Designing a nanobody against ribosomal protein S3

A helical tyrosine, with a glutamate on one side and a leucine on the other, marked this site on 30S ribosomal protein S3 from Bifidobacterium. The binder was a nanobody, numbered here sequentially along its chain, as is the target. All structures and binding effects below were predicted by computation, and none was measured.

Target sequence: MSVEYWTAAQVSEYLGGRPSPAALAVMRTRGKGPRFVKLGAKIPGCRNDTRPVRYPVKEVVRWAMENGLQSQTIAA

Starting nanobody: QVQLQESGGGLVQPGGSLRLSCAASGRISSRNTMSWFRQAPGKEREFVATAFRSDGSTFYADSVQGRFTVSRDNAKNTVYLQMNSLKPEDTAVYYCAIVISDDYGDLYLYWGQGTQVTVSS

Computed backbone of the complex, before any changes:
């Protein structure tokens, strides 16, 4: 079963605009926020890791459920 | 506070079609992403489709790609899921969902009550 991914911009939009993509980047450096992967092989000896970041959709949804208040519409 | 109401579920034969609707009310905007999820018996709730801003940006789970189409009417705060070429494995309760963040970064996840879709010969 293939893994679906979102970019940081898509994650931000899904979450209602906050955290912003810039805020997501800060969270990544602090070990916070939804789990993510970087695409491709790391370049040895390079100080900056510029690989594109992708977020597994299931991880974003799980993170939102763990960090958000949930409410469900009750039938009339 | 947000309320979500799904409709359009039912019984259908394999290969058939259904169109689901989800109307949202409360404090929402066109910038809030509306999404479809589903949950089959004994399984975790899974992502199906989302309409990102302005319906021009959509995303689908691999299992429904090419068969389902999500669209949004921002004037009515309503999202639709057109389901074609339905298969028995599409049988589930379908939920509409919206995630809202406030100015403090707090997240609010709202779910509808769900609508049953059953695909059976």
């Amino acid at each position: 079963m293939s893994v679906e991914y979102w970019t940081a911009a898509q994650v931000s939009e899904y979450l209602g605009g906050r955290p912003s993509p810039a805020a997501l980047a800060v969270m990544r450096t602090r070990g916070k926020g939804p789990r993510f992967v970087k695409l491709g092989a790391k370049i040895p000896g390079c100080r900056n890791d510029t690989r594109p970041v992708r977020y597994p959709v299931k991880e974003v949804v799980r993170w939102a459920m763990e960090n958000g208040l949930q409410s469900q519409t009750i039938a009339a | 506070q947000v309320q979500l109401q799904e409709s359009g579920g039912g019984l259908v034969q394999p290969g058939g079609s259904l169109r689901l609707s989800c109307a949202a009310s409360g404090r929402i905007s066109s910038r809030n992403t509306m999404s479809w999820f589903r949950q089959a018996p004994g399984k975790e709730r899974e992502f199906v489709a989302t309409a990102f801003r302005s319906d021009g940006s959509t995303f689908y789970a691999d299992s429904v790609q090419g068969r389902f189409t999500v669209s949004r009417d921002n004037a009515k705060n309503t999202v639709y899921l057109q389901m074609n070429s339905l298969k028995p494995e599409d049988t589930a309760v379908y939920y509409c969902a919206i995630v809202i963040s406030d100015d403090y970064g707090d997240l609010y996840l709202y779910w509808g009550q769900g609508t049953q879709v059953t695909v059976s010969s």

In the starting model, the nanobody's CDR1 and CDR2 met the target helix carrying E13 and Y14, while CDR3 and the following framework paired with the target strand from L69 to Q72. Each trial made replacements in the baseline, meaning the best design up to that point.

Trial 1. L109P changed a CDR3 leucine that packed against target A64, M65 and Q70 and shared backbone hydrogen bonds with L69 and S71. The replacement was predicted to be harmful and was dropped. No reliable pose emerged. Proline lacks a backbone NH, so it probably disrupted the strand pairing.

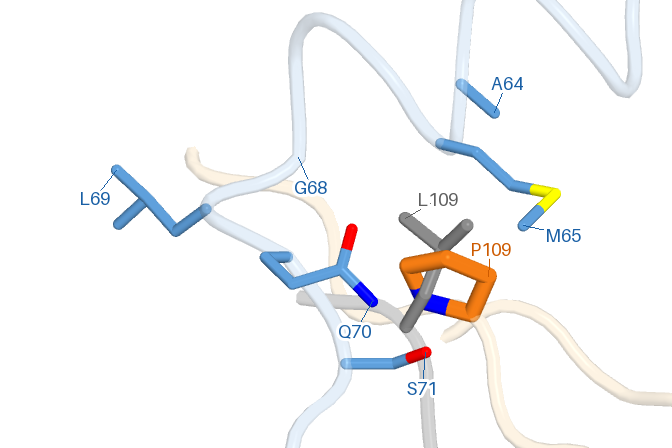
L109P near target A64, M65 and L69 to S71, with the old side chain in gray, the new one in orange and target residues in blue. Dashes in these pictures mark polar contacts in a single prediction; the text follows the consensus of the predictions, so the two can differ.

Trial 2. R31N, D103Y and L107S came together. In CDR1, R31 grazed target E13. In CDR3, D103 formed a salt bridge with R18, and L107 packed on L15 and W63 while pairing with the L69 backbone. The variant was a far poorer predicted binder and was discarded. It could not be placed with confidence. Serine may have left a hydrophobic patch uncovered, though no single replacement could be blamed.

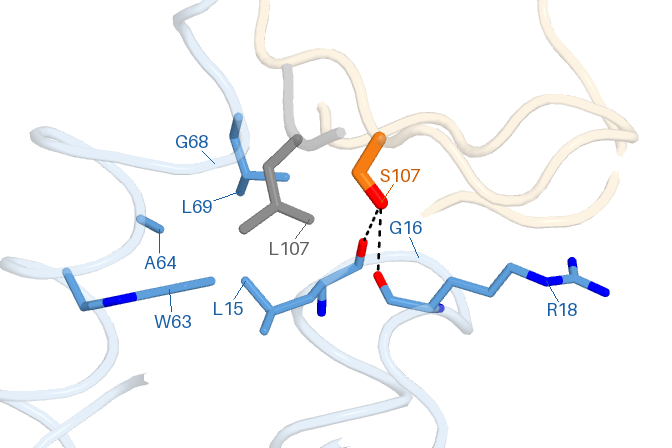
L107S beside target L15, W63 and L69.

Trial 3. F52L altered a CDR2 residue lying against target W6, Q10 and E13, and L109I revisited the leucine on A64, M65 and Q70. This pair outperformed the start in silico and became the baseline. Both kept their contacts, with L52 adding target Y14 and I109 adding G68, and binder D62 moved away from the like charge of target E4. A closer fit or reduced repulsion may have helped, but the credit could not be divided.

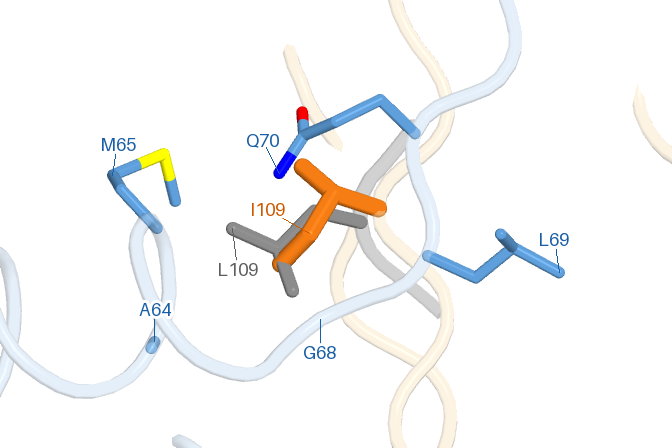
L109I among target A64, M65, G68 and Q70.

Trial 4. D103Y, Y108H and I109Q all fell in CDR3. D103 now scarcely reached target R18, Y108 rested on L69, and I109 packed on A64, M65, G68 and Q70. Together they were predicted to be helpful, and all were carried forward. Y103 remained marginal and H108 stayed on L69. Q109 gave up much of the packing but kept the strand pairing and hydrogen-bonded to target Q70. That bond possibly contributed, and position 109 evidently did not need a hydrophobic side chain.

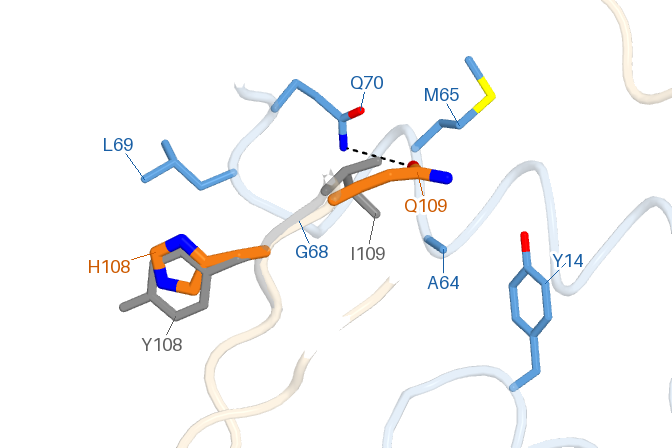
I109Q and Y108H near target A64, M65, L69 and Q70.

Trial 5. S35L enlarged a CDR1 serine that only brushed target Y14. The design underperformed in silico, so serine stayed. Leucine hardly touched Y14 either. Its neighbors gained contacts there, but binder F37 lost target V61, F59 lost W6, and S101 lost its bond to G16. The extra bulk seemingly shifted the surrounding interface.

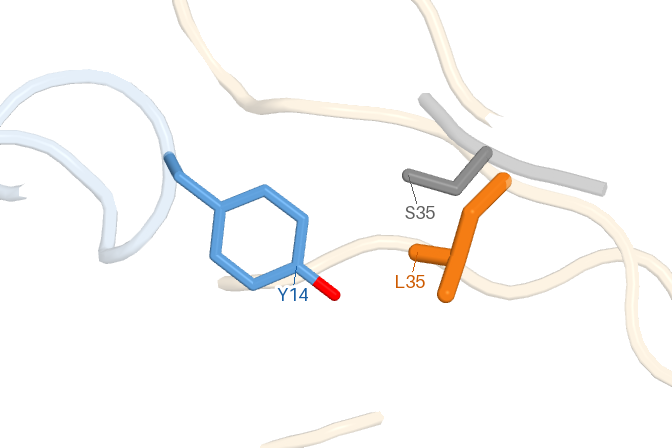
S35L next to target Y14.

Trial 6. T50P replaced a CDR2 threonine that packed on target W6. The result was a better predicted binder and the new baseline. Proline kept that contact, while binder F47 gained W6 and Y14, L52 regained Y14, and F59 left E4 and W6. The rigid, nonpolar ring may have settled its neighbors against the two target aromatics.

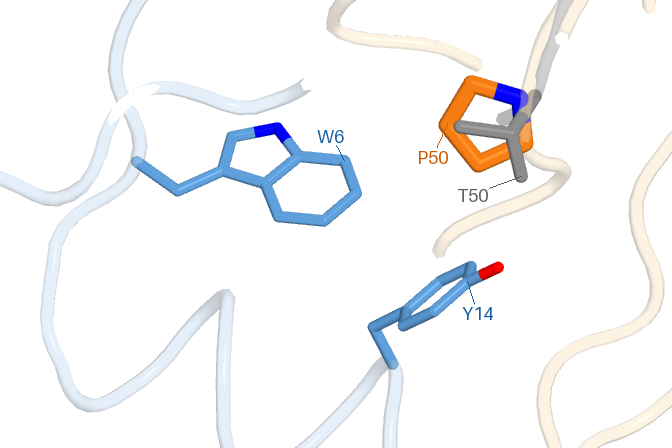
T50P with target W6 and Y14.

Trial 7. L107I exchanged the CDR3 leucine on target L15 and W63 for its isomer. It was predicted to be harmless but no improvement, and the baseline stood. Isoleucine retained both contacts and the L69 backbone bond, and added G68. The patch apparently accepted either aliphatic shape.

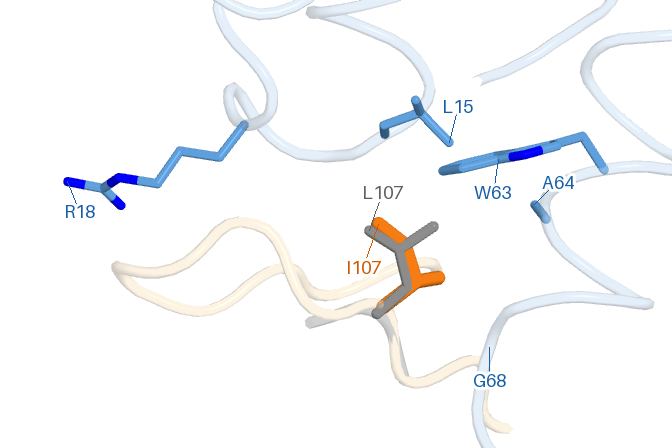
L107I against target L15, W63 and G68.

Trial 8. T33V in CDR1 accompanied V99N and I100L in CDR3. T33 hydrogen-bonded to the target E13 backbone and packed on Y14, V99 packed on Y14 and L15, and I100 skimmed L15. Predicted binding was about the same, and the set was not adopted. V33 packed on E13 and Y14, N99 bonded to the Y14 backbone while still touching L15, and L100 stayed peripheral. Binder S101 lost its bonds to L15 and G16, and L107 shifted from W63 toward A64 and G68. Gains and losses may have cancelled.

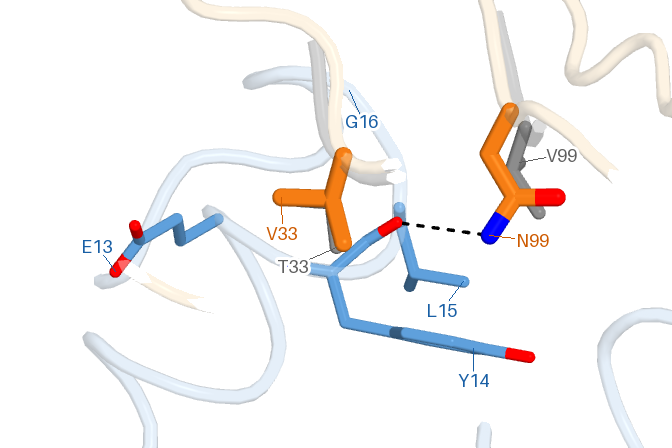
V99N and T33V along target E13 to G16.

Trial 9. S54H, V99E and L107F changed a CDR2 serine at the fringe of target E13, the valine on Y14 and L15, and the leucine on L15 and W63. The combination underperformed badly in silico and was rejected. H54 made little contact, E99 kept valine's partners, and F107 traded W63 for A64 and G68. A charge against nonpolar side chains or an oversized ring could each have been responsible.

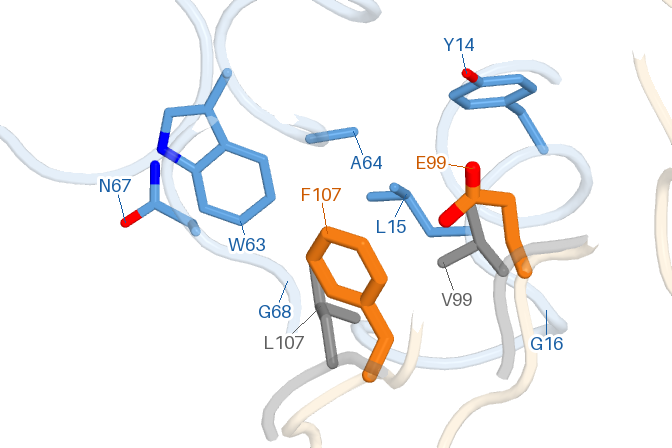
L107F and V99E near target Y14, L15, W63 and A64.

Trial 10. R53E reversed the charge of a CDR2 arginine that formed a salt bridge with target E13, and L107G removed the side chain covering L15 and W63. Predicted to be very harmful, the pair was abandoned. No dependable pose was found. Repulsion from E13 and lost hydrophobic packing were both plausible causes.

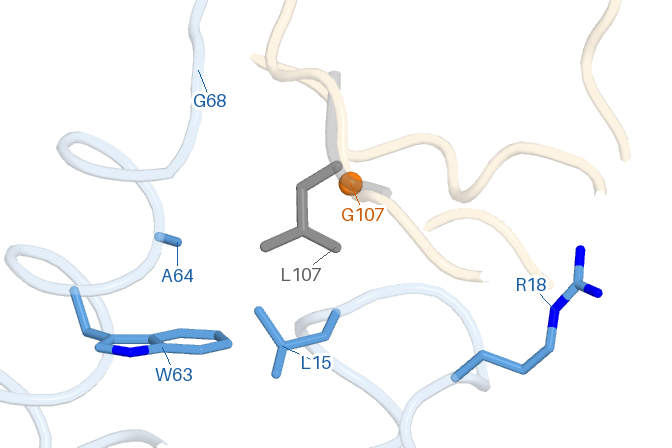
L107G opposite target L15 and W63.

Trial 11. V99T and S101G changed the CDR3 valine on target Y14 and L15 and the serine that bonded to the backbone of L15, G16 and R18. This was a poorer predicted binder, and the baseline was kept. T99 lost Y14, while G101 made none of serine's hydrogen bonds. Trial 8 had tolerated losing some of those bonds, so their complete loss, or the missing Y14 contact, may have mattered here.

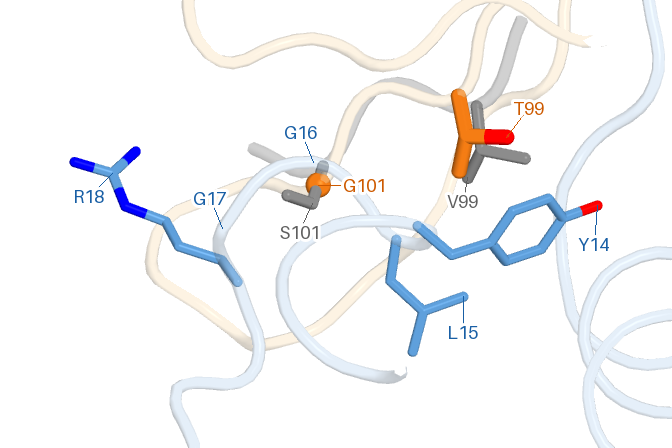
S101G and V99T beside target Y14 to R18.

Trial 12. H108E replaced a CDR3 histidine that, in this baseline, packed on target L69 and S71 and hydrogen-bonded to S71. Glutamate underperformed histidine in silico and was not retained. It kept only the L69 contact, and binder Y60 lost a backbone bond to target S2. A ring probably suited this strand surface better than a flexible acid.

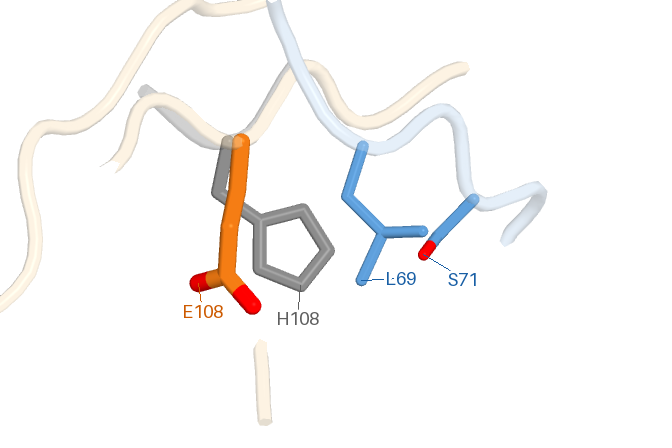
H108E over target L69 and S71.

Trial 13. L52V and S54N changed two CDR2 residues, the leucine on target W6, E13 and Y14 and the serine grazing E13. They were predicted to be harmless, with no gain to carry forward. V52 only just reached E13, and N54 had no persistent contact. Leucine's packing therefore seemed dispensable.

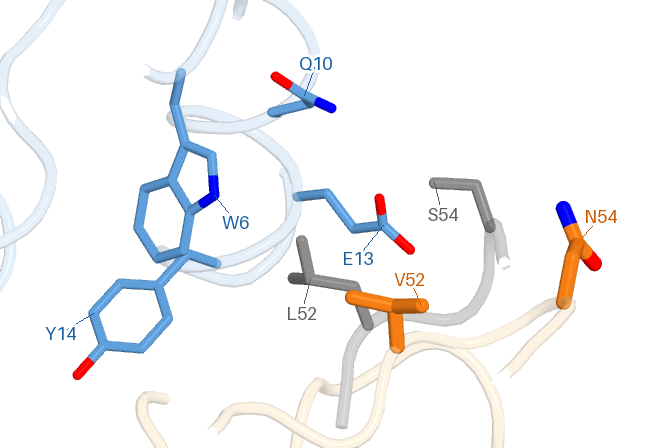
L52V and S54N near target W6, E13 and Y14.

Trial 14. L52S put a small polar residue in place of that same leucine on target W6, E13 and Y14. The variant matched the baseline in silico without displacing it. Serine made only a faint contact with E13, again suggesting that position 52 contributed little despite the contacts leucine made.

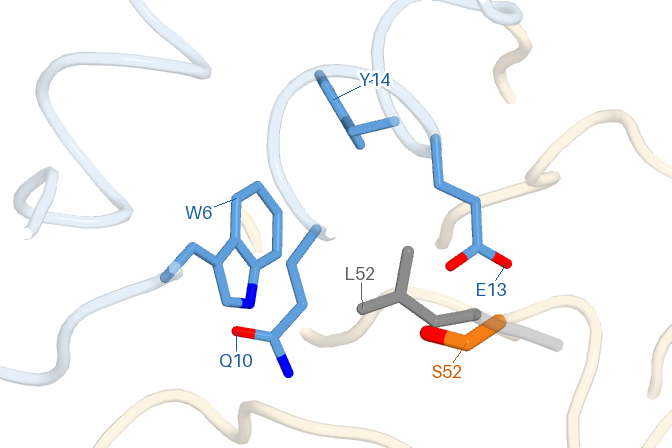
L52S facing target W6, Q10, E13 and Y14.

Trial 15. R53N removed the CDR2 arginine's charge, which had paired with target E13. The design was an equally good predicted binder, and arginine remained. Asparagine lost the salt bridge and packing but kept the backbone hydrogen bond. The salt bridge thus appeared optional, although this did not show whether an acid would be tolerated.

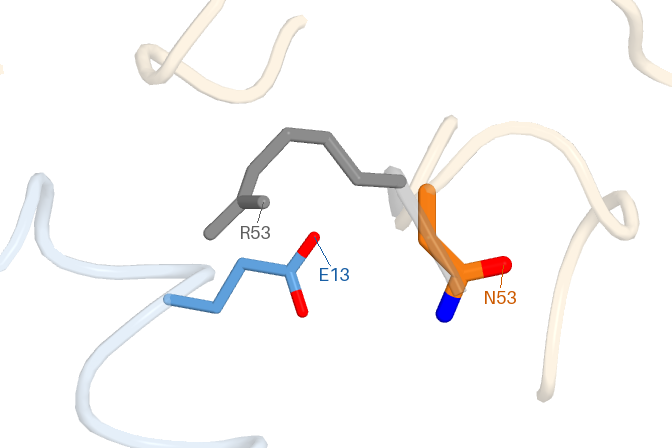
R53N beside target E13.

Trial 16. L107Q and H108L changed adjacent CDR3 residues, the leucine on target L15 and W63 and the histidine on L69 and S71. The variant was a much poorer predicted binder and was set aside. Q107 left the hydrophobic patch and bonded to the R18 backbone, while L108 lost S71. Both losses fit earlier trials, but their shares could not be separated.

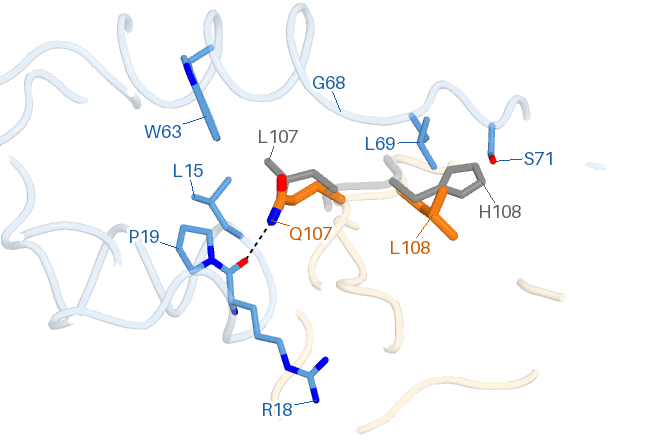
L107Q and H108L near target L15, R18, W63, L69 and S71.

The best design came from trial 6 and carried T50P, F52L, D103Y, Y108H and L109Q. It was a far better predicted binder than the start, with a confidently modelled interface.

Final nanobody: QVQLQESGGGLVQPGGSLRLSCAASGRISSRNTMSWFRQAPGKEREFVAPALRSDGSTFYADSVQGRFTVSRDNAKNTVYLQMNSLKPEDTAVYYCAIVISDYYGDLHQYWGQGTQVTVSS

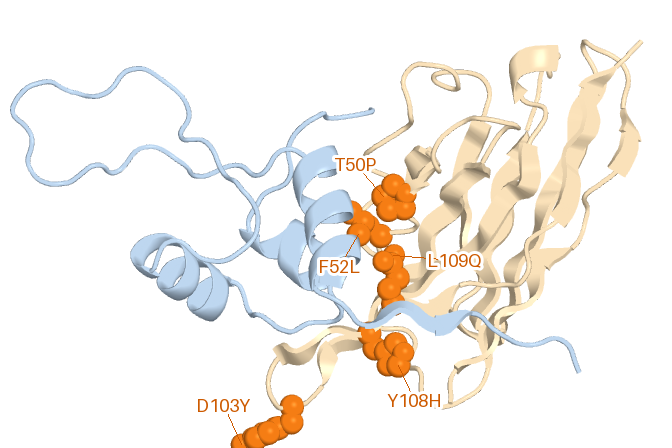
The final complex, with the target in pale blue, the binder in pale orange and side chains that differ from the start as orange spheres.

The predictions favored a binder whose residues 107, 109 and 111 paired backbone to backbone with target L69, S71 and T73. Position 109 accepted leucine, isoleucine or glutamine, but not proline. At 107 they favored leucine or isoleucine against target L15 and W63. Every variant with glycine, serine, glutamine or phenylalanine there fared far worse, though always alongside other replacements. Histidine at 108 was preferred to glutamate.

Around target W6 and Y14, the models favored proline at binder position 50, beside F47, and a small serine rather than leucine at 35. More tentatively, they favored an uncharged residue at 99 that reached Y14, serine at 101 for the target's backbone from L15 to R18, and no acid at 53 facing E13. Bulk at 52 and a positive charge at 53 appeared unnecessary.